# Fitting a nanobody to a YceI-like protein

A tyrosine sits in a loop of the target, a lipid/polyisoprenoid-binding YceI-like domain-containing protein from Burkholderiales, and the starting nanobody meets it with both CDR1 and CDR3. Every structure here, and every gain or loss, is computed rather than measured.

Target sequence: MKTAAFFIAALSLCGLAQAEPATYTIEPTHTFVTYEISHFGTSTNRGRFDKKEGTVQLDKAAKTGKVEISFDIASVNTGVPGMNKHLQGDDFFSSDKFPTAKFVGDKFSFNGDKVSEVQGQLTLKDKTAPVTLKATNFNCYQSPMLKREVCGGDFEAVIDRTQWGIDYGLAYGFPKNVKLIIQVEAIKQ

Starting nanobody: QVQLVESGGGLVQPGGSLRLSCAASGFTFSDHLMSWVRQAPGEGFEWVSSIDKDGSTFDGDSAKGRFTTSRDDAKNTLYLQMSNLQPEDTGVYYCATVEDDKWFGGKESWGQGTQVTVSS

Numbering is sequential along each chain and follows no antibody scheme. The tyrosine is target Tyr172, in the loop from Asp167 to Lys176. The site also includes Ser38 and His39 on a strand, Phe40 and Gly41 in the following loop, and the helix residues Gly82, Met83 and His86. All replacements are in the binder, and each trial modifies the running best, initially the starting nanobody.

## Trial 1

Would exchanging the running best for the His32→Tyr variant improve predicted binding?

Prediction: No, it is a large setback. Binder His32, in CDR1, has no steady target contact, yet the tyrosine variant cannot be placed reliably. The contacts do not explain this; the larger ring may disturb CDR1's shape.

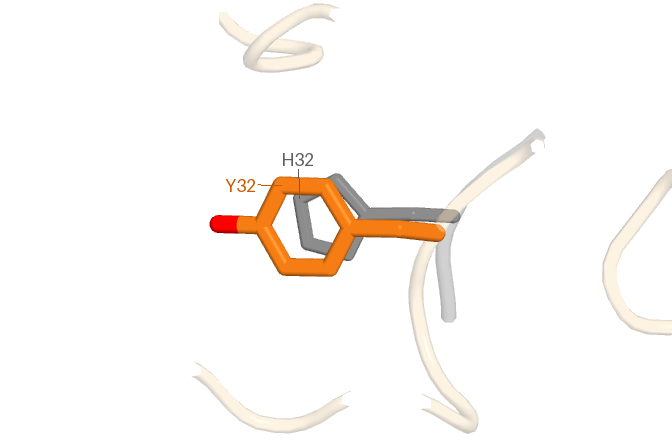
His32→Tyr, with no target residue near enough to draw; close-ups show the old side chain gray, the new one orange and target residues blue. Throughout, dashed lines are the polar contacts of just the one model drawn; the text follows the consensus of the predictions, so the two can differ.

## Trial 2

Judge the variant with Leu33→Phe, Ser56→Asn and Val98→Ile: does predicted binding drop?

Prediction: Yes, it drops. Binder Leu33 (CDR1) and Val98 (CDR3) both rest against target Tyr172. Their larger successors keep that contact and reach Ala171, with Phe33 also meeting Phe40. Position 56, in CDR2, makes no steady contact either way. However, binder Ala96 loses target Ala171, and binder Gly105 loses its backbone hydrogen bond to His86. Extra bulk may shift the fit, though no single replacement can be blamed.

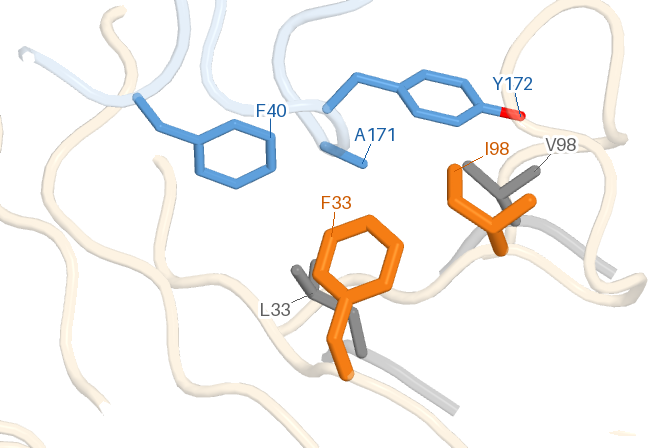
Leu33→Phe and Val98→Ile beside target Phe40, Ala171 and Tyr172.

## Trial 3

Does Phe58→Leu strengthen the binder's predicted hold?

Prediction: No, binding gets much weaker. Binder Phe58, in CDR2, lies against target Phe40, whereas leucine leaves the complex without a dependable pose. Leucine is also hydrophobic, so the ring's flat face and reach probably matter.

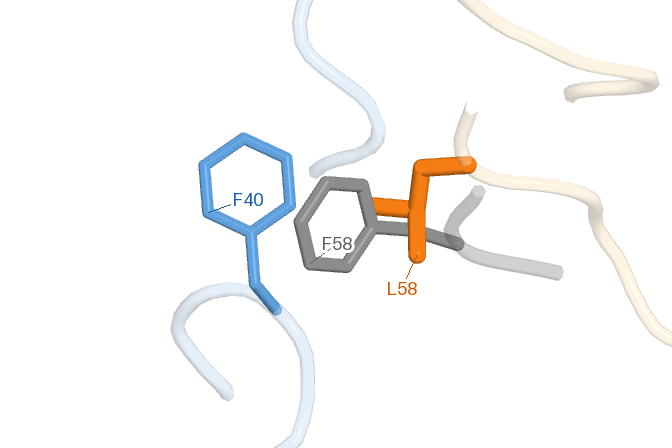
Phe58→Leu beside target Phe40.

## Trial 4

Would Leu33→Val improve on the running best?

Prediction: No, it is a major setback. Binder Leu33 contacts target Tyr172, and with valine the binder's placement becomes uncertain. The shorter side chain may fail to reach the ring.

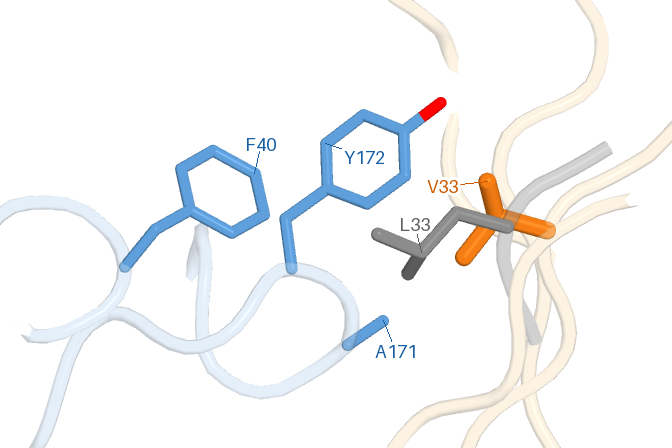
Leu33→Val with target Phe40, Ala171 and Tyr172.

## Trial 5

Judge Lys102→Ala: does predicted binding fall?

Prediction: Yes, it falls. Binder Lys102, in CDR3, has no lasting target contact, but the alanine variant has no trustworthy pose. No lost contact accounts for this, so the effect may involve the loop's conformation.

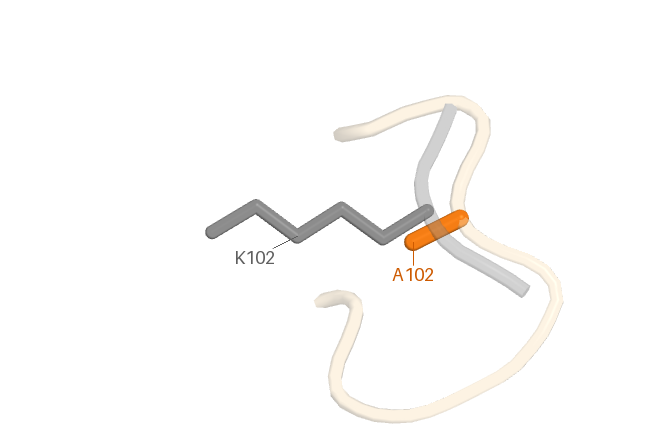
Lys102→Ala, with no target residue close enough to draw.

## Trial 6

Does Phe58→Val tighten the modelled grip on the target?

Prediction: No, it weakens greatly. The ring that meets target Phe40 is gone, and no convincing complex emerges. Like leucine, valine seems a poor substitute for an aromatic surface.

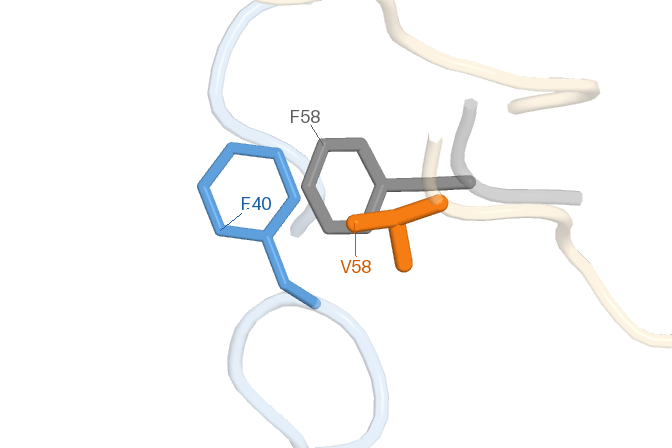
Phe58→Val beside target Phe40.

## Trial 7

Would adopting Thr97→Lys improve predicted binding?

Prediction: No, it is a setback. Binder Thr97, at the base of CDR3, only grazes target Ala171, and the lysine variant cannot be positioned with confidence. So light a contact explains little; a long, charged chain may unsettle the loop's base.

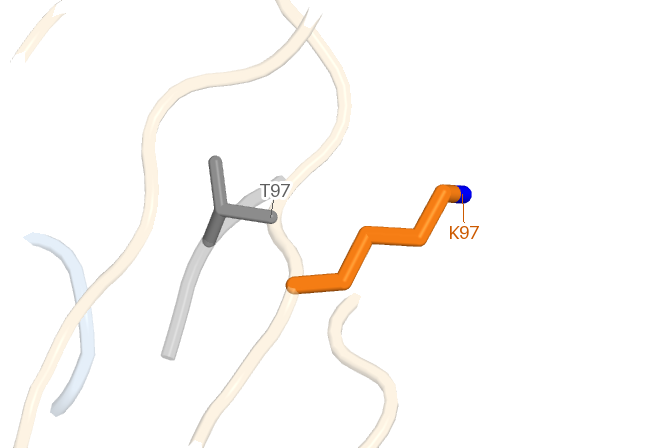
Thr97→Lys, with no target residue within drawing range.

## Trial 8

Judge Glu108→Ile: does computed binding drop?

Prediction: Yes, it drops steeply. Binder Glu108, in CDR3, lies against target Tyr168 and Ala171 and hydrogen-bonds to the Gly169 backbone. Isoleucine's side chain cannot form that bond, which may be why no reliable pose remains.

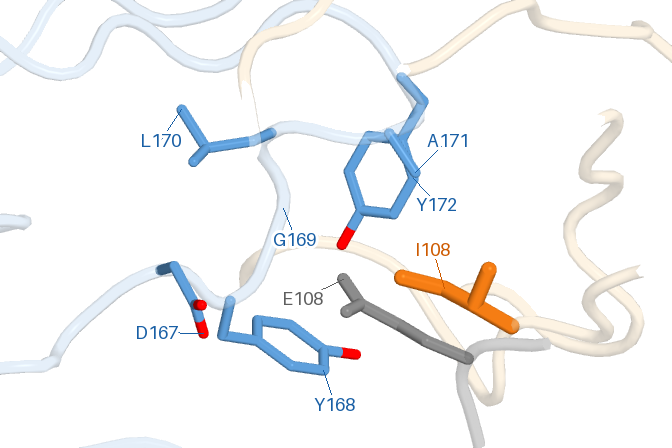
Glu108→Ile along the target loop from Asp167 to Tyr172.

## Trial 9

Do Asp52→Phe, Lys102→Gly and Phe104→Tyr together strengthen predicted binding?

Prediction: Yes, they strengthen it. In CDR2, binder Asp52 has no steady contact, whereas Phe52 meets target Phe40. In CDR3, position 102 still has no steady partner. Phe104 contacts target Gly82, Met83 and His86, but Tyr104 retains only Gly82, and binder Gly105 loses its hydrogen bond to His86. The new aromatic pairing plausibly outweighs these losses, although no replacement is isolated. All three enter the running best.

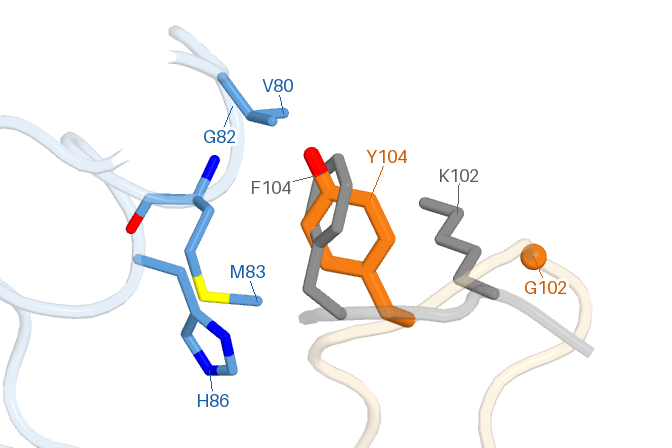
Phe104→Tyr and Lys102→Gly with target Val80, Gly82, Met83 and His86.

## Trial 10

Would Ser50→Thr, Ala96→Pro and Gly106→Lys improve on the running best?

Prediction: No, they are a severe setback. Binder Ser50, in CDR2, brushes target Tyr172 and Gly173. In CDR3, Ala96 contacts target Ala171, and the Gly106 backbone hydrogen-bonds to Tyr168. The variant has no credible pose. Adding proline or removing glycine could distort CDR3, but the effects cannot be separated.

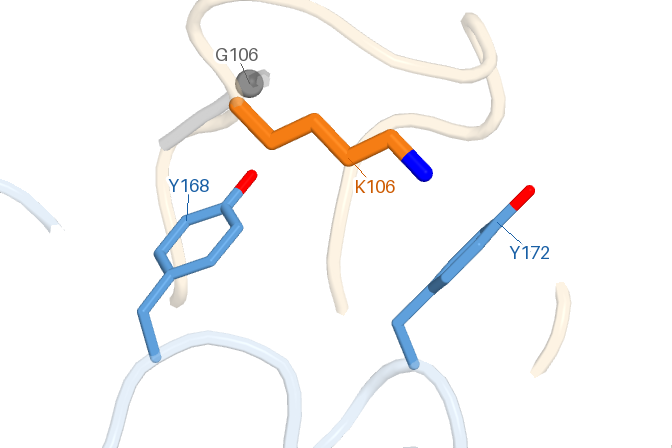
Gly106→Lys near target Tyr168 and Tyr172.

## Trial 11

Judge Leu33→His, Tyr104→Gln and Gly106→Asp together: does predicted binding decline?

Prediction: Yes, sharply. Binder His33 keeps leucine's contact with target Tyr172 and adds a hydrogen bond to its backbone. Binder Trp103 gains contact with Met83 and a backbone hydrogen bond to His86. But Gln104 gives up target Gly82 and merely skims His86, while Asp106 loses glycine's hydrogen bond to Tyr168. New hydrogen bonds apparently fail to compensate, though the cost cannot be assigned to one replacement.

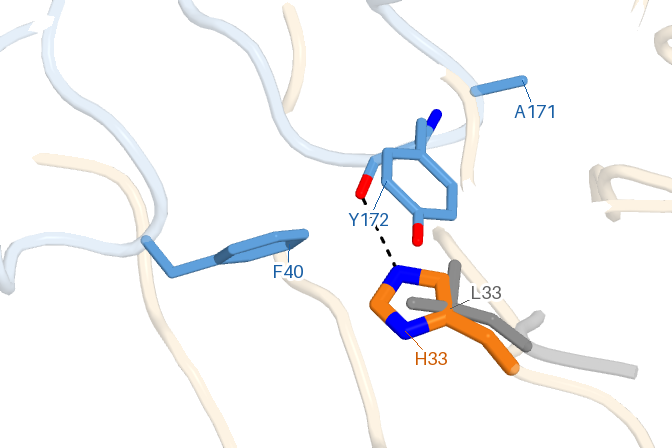
Leu33→His with target Phe40, Ala171 and Tyr172.

## Trial 12

Does Phe58→Tyr strengthen the expected hold on the target?

Prediction: Yes, it strengthens binding. Binder Tyr58 preserves the contact with target Phe40, extends to Gly41, and hydrogen-bonds to Ser38 and the Gly41 backbone. The added hydroxyl appears to find polar partners without sacrificing the ring's fit. Tyr58 joins the running best.

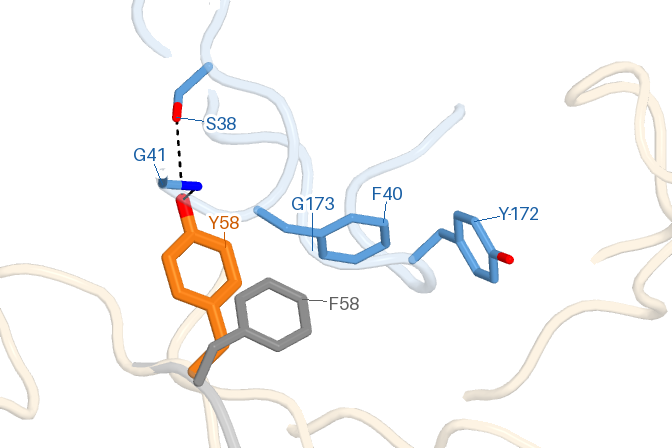
Phe58→Tyr with target Ser38, Phe40, Gly41, Tyr172 and Gly173.

## Trial 13

Would switching to the Ser35→Arg variant improve modelled binding?

Prediction: No, it is a large step back. Binder Ser35, in CDR1, nestles against target Ala171 and hydrogen-bonds to its backbone. With arginine the pose is uncertain, probably because so close a fit leaves little room for a long, charged chain.

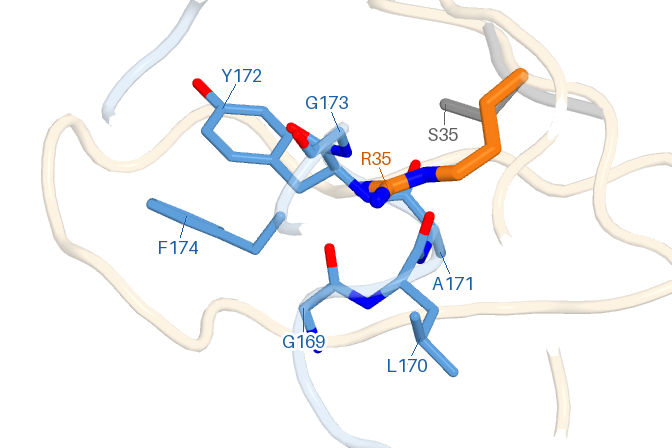
Ser35→Arg overlaid on the earlier pose, beside target residues Gly169 to Phe174.

## Trial 14

Judge Tyr58→Leu: does predicted binding drop?

Prediction: Yes, it drops heavily. Leucine removes both the ring against target Phe40 and the hydroxyl available to Ser38 and Gly41, and no dependable pose results. This supports the aromatic preference suggested by trials 3 and 6.

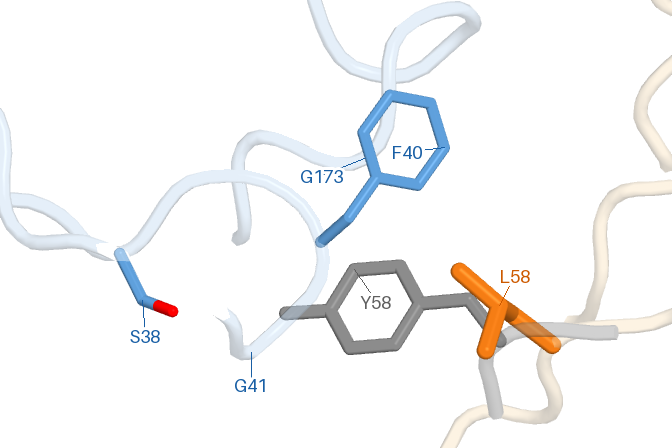
Tyr58→Leu with target Ser38, Phe40, Gly41 and Gly173.

## Trial 15

Do Ser35→Asp, Tyr58→Leu and Gly105→Pro strengthen computed binding?

Prediction: No, it gets far weaker, and the binder cannot be placed reliably. Aspartate brings charge to the serine's snug site at target Ala171. Proline restricts CDR3 where glycine lightly touches target His86 and Tyr168. Since Tyr58→Leu is very costly alone, the trial says little about the other two.

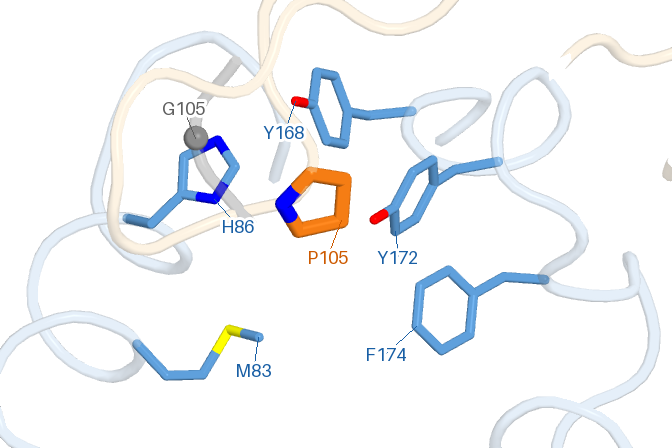
Gly105→Pro overlaid on the earlier pose, with target Met83, His86, Tyr168, Tyr172 and Phe174.

## Trial 16

Would Glu108→Met improve on the running best?

Prediction: No, it is a major setback, with no secure pose. Methionine roughly matches glutamate's length and could plausibly lie against target Tyr168 and Ala171, but it lacks the carboxylate. Together with isoleucine's result, this points to the hydrogen bond with the Gly169 backbone.

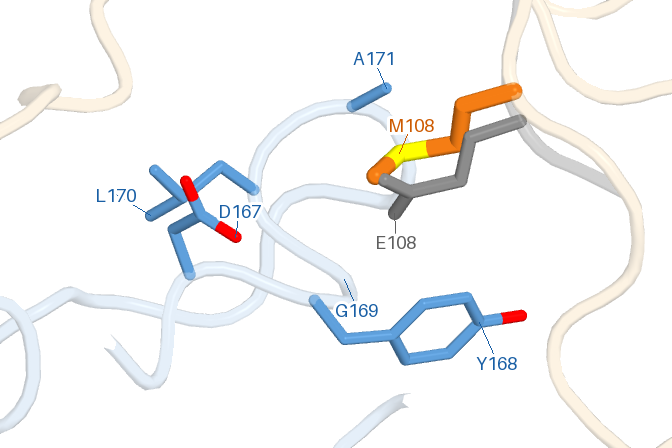
Glu108→Met along target residues Asp167 to Ala171.

## Trial 17

Judge Trp103→Glu: does predicted binding drop?

Prediction: No, it climbs. Binder Trp103, in CDR3, contacts target His39 and Tyr172 in the starting design, but in the running best it only grazes Met83 and His86. Glu103 hydrogen-bonds to His39, lies against His39, Tyr172 and Phe174, and bonds to His86 through its backbone. Binder Gly105 regains its bond to His86 and Tyr58 reaches Gly173, while framework Phe45 loses Asp167. A slimmer side chain with a polar partner seems to let CDR3 settle more closely. Glu103 is carried forward.

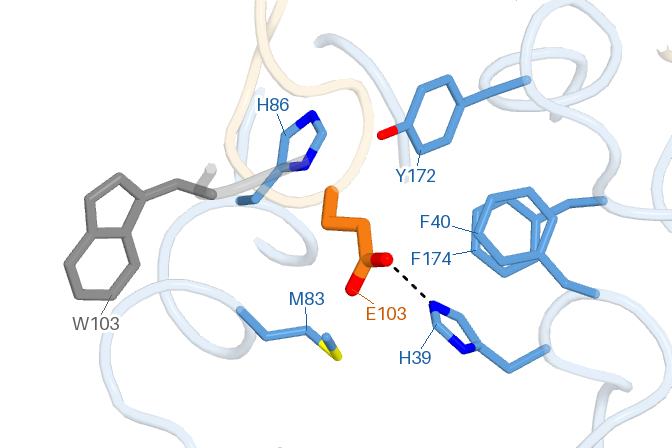
Trp103→Glu with target His39, Phe40, Met83, His86, Tyr172 and Phe174, the earlier binder overlaid on the variant's pose.

## What this target wants from a binder

The overall best design carries Asp52→Phe, Phe58→Tyr, Lys102→Gly, Trp103→Glu and Phe104→Tyr. It is predicted to bind far better than the start, with a confidently modelled interface.

Final nanobody: QVQLVESGGGLVQPGGSLRLSCAASGFTFSDHLMSWVRQAPGEGFEWVSSIFKDGSTYDGDSAKGRFTTSRDDAKNTLYLQMSNLQPEDTGVYYCATVEDDGEYGGKESWGQGTQVTVSS

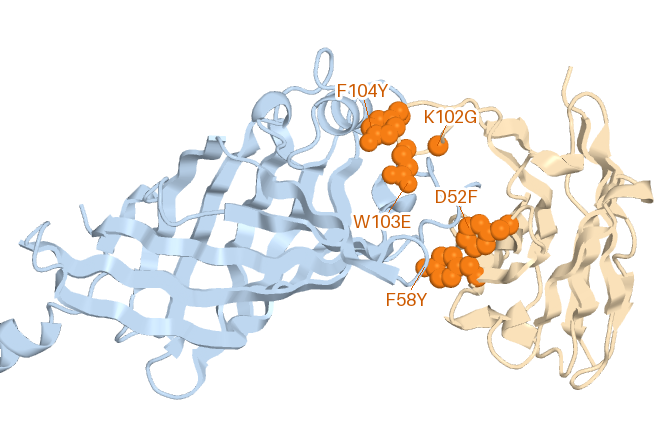
The final complex, with the target pale blue, the binder pale orange and side chains that differ from the start as orange spheres.

Along the target's Tyr172 loop, the predictions favor keeping binder Leu33 against Tyr172, small Ser35 at Ala171, and Glu108 bonded to the Gly169 backbone. Binder Ala96 and Val98 contact Ala171, and framework Val37, Trp47 and Trp110 cover Leu170, though those framework positions are untested.

Around target Phe40, they favor aromatic side chains. The clearest case is binder Tyr58, whose hydroxyl can also reach Ser38 and Gly41; Phe52 has support only as part of a combination.

In CDR3, they favor glutamate at 103 facing target His39. Binder Tyr104 finally rests against Val80, Gly82 and Met83, while the backbones of Gly102 and Gly106 bond to Tyr168 and that of Gly105 to His86. Keeping these glycines looks prudent, though none is tested alone.

The predictions argue against aliphatic side chains at binder position 58, hydrophobic ones at 108, valine at 33 and arginine at 35. They also disfavor Tyr32, Lys97 and Ala102, so even positions with little or no target contact need care.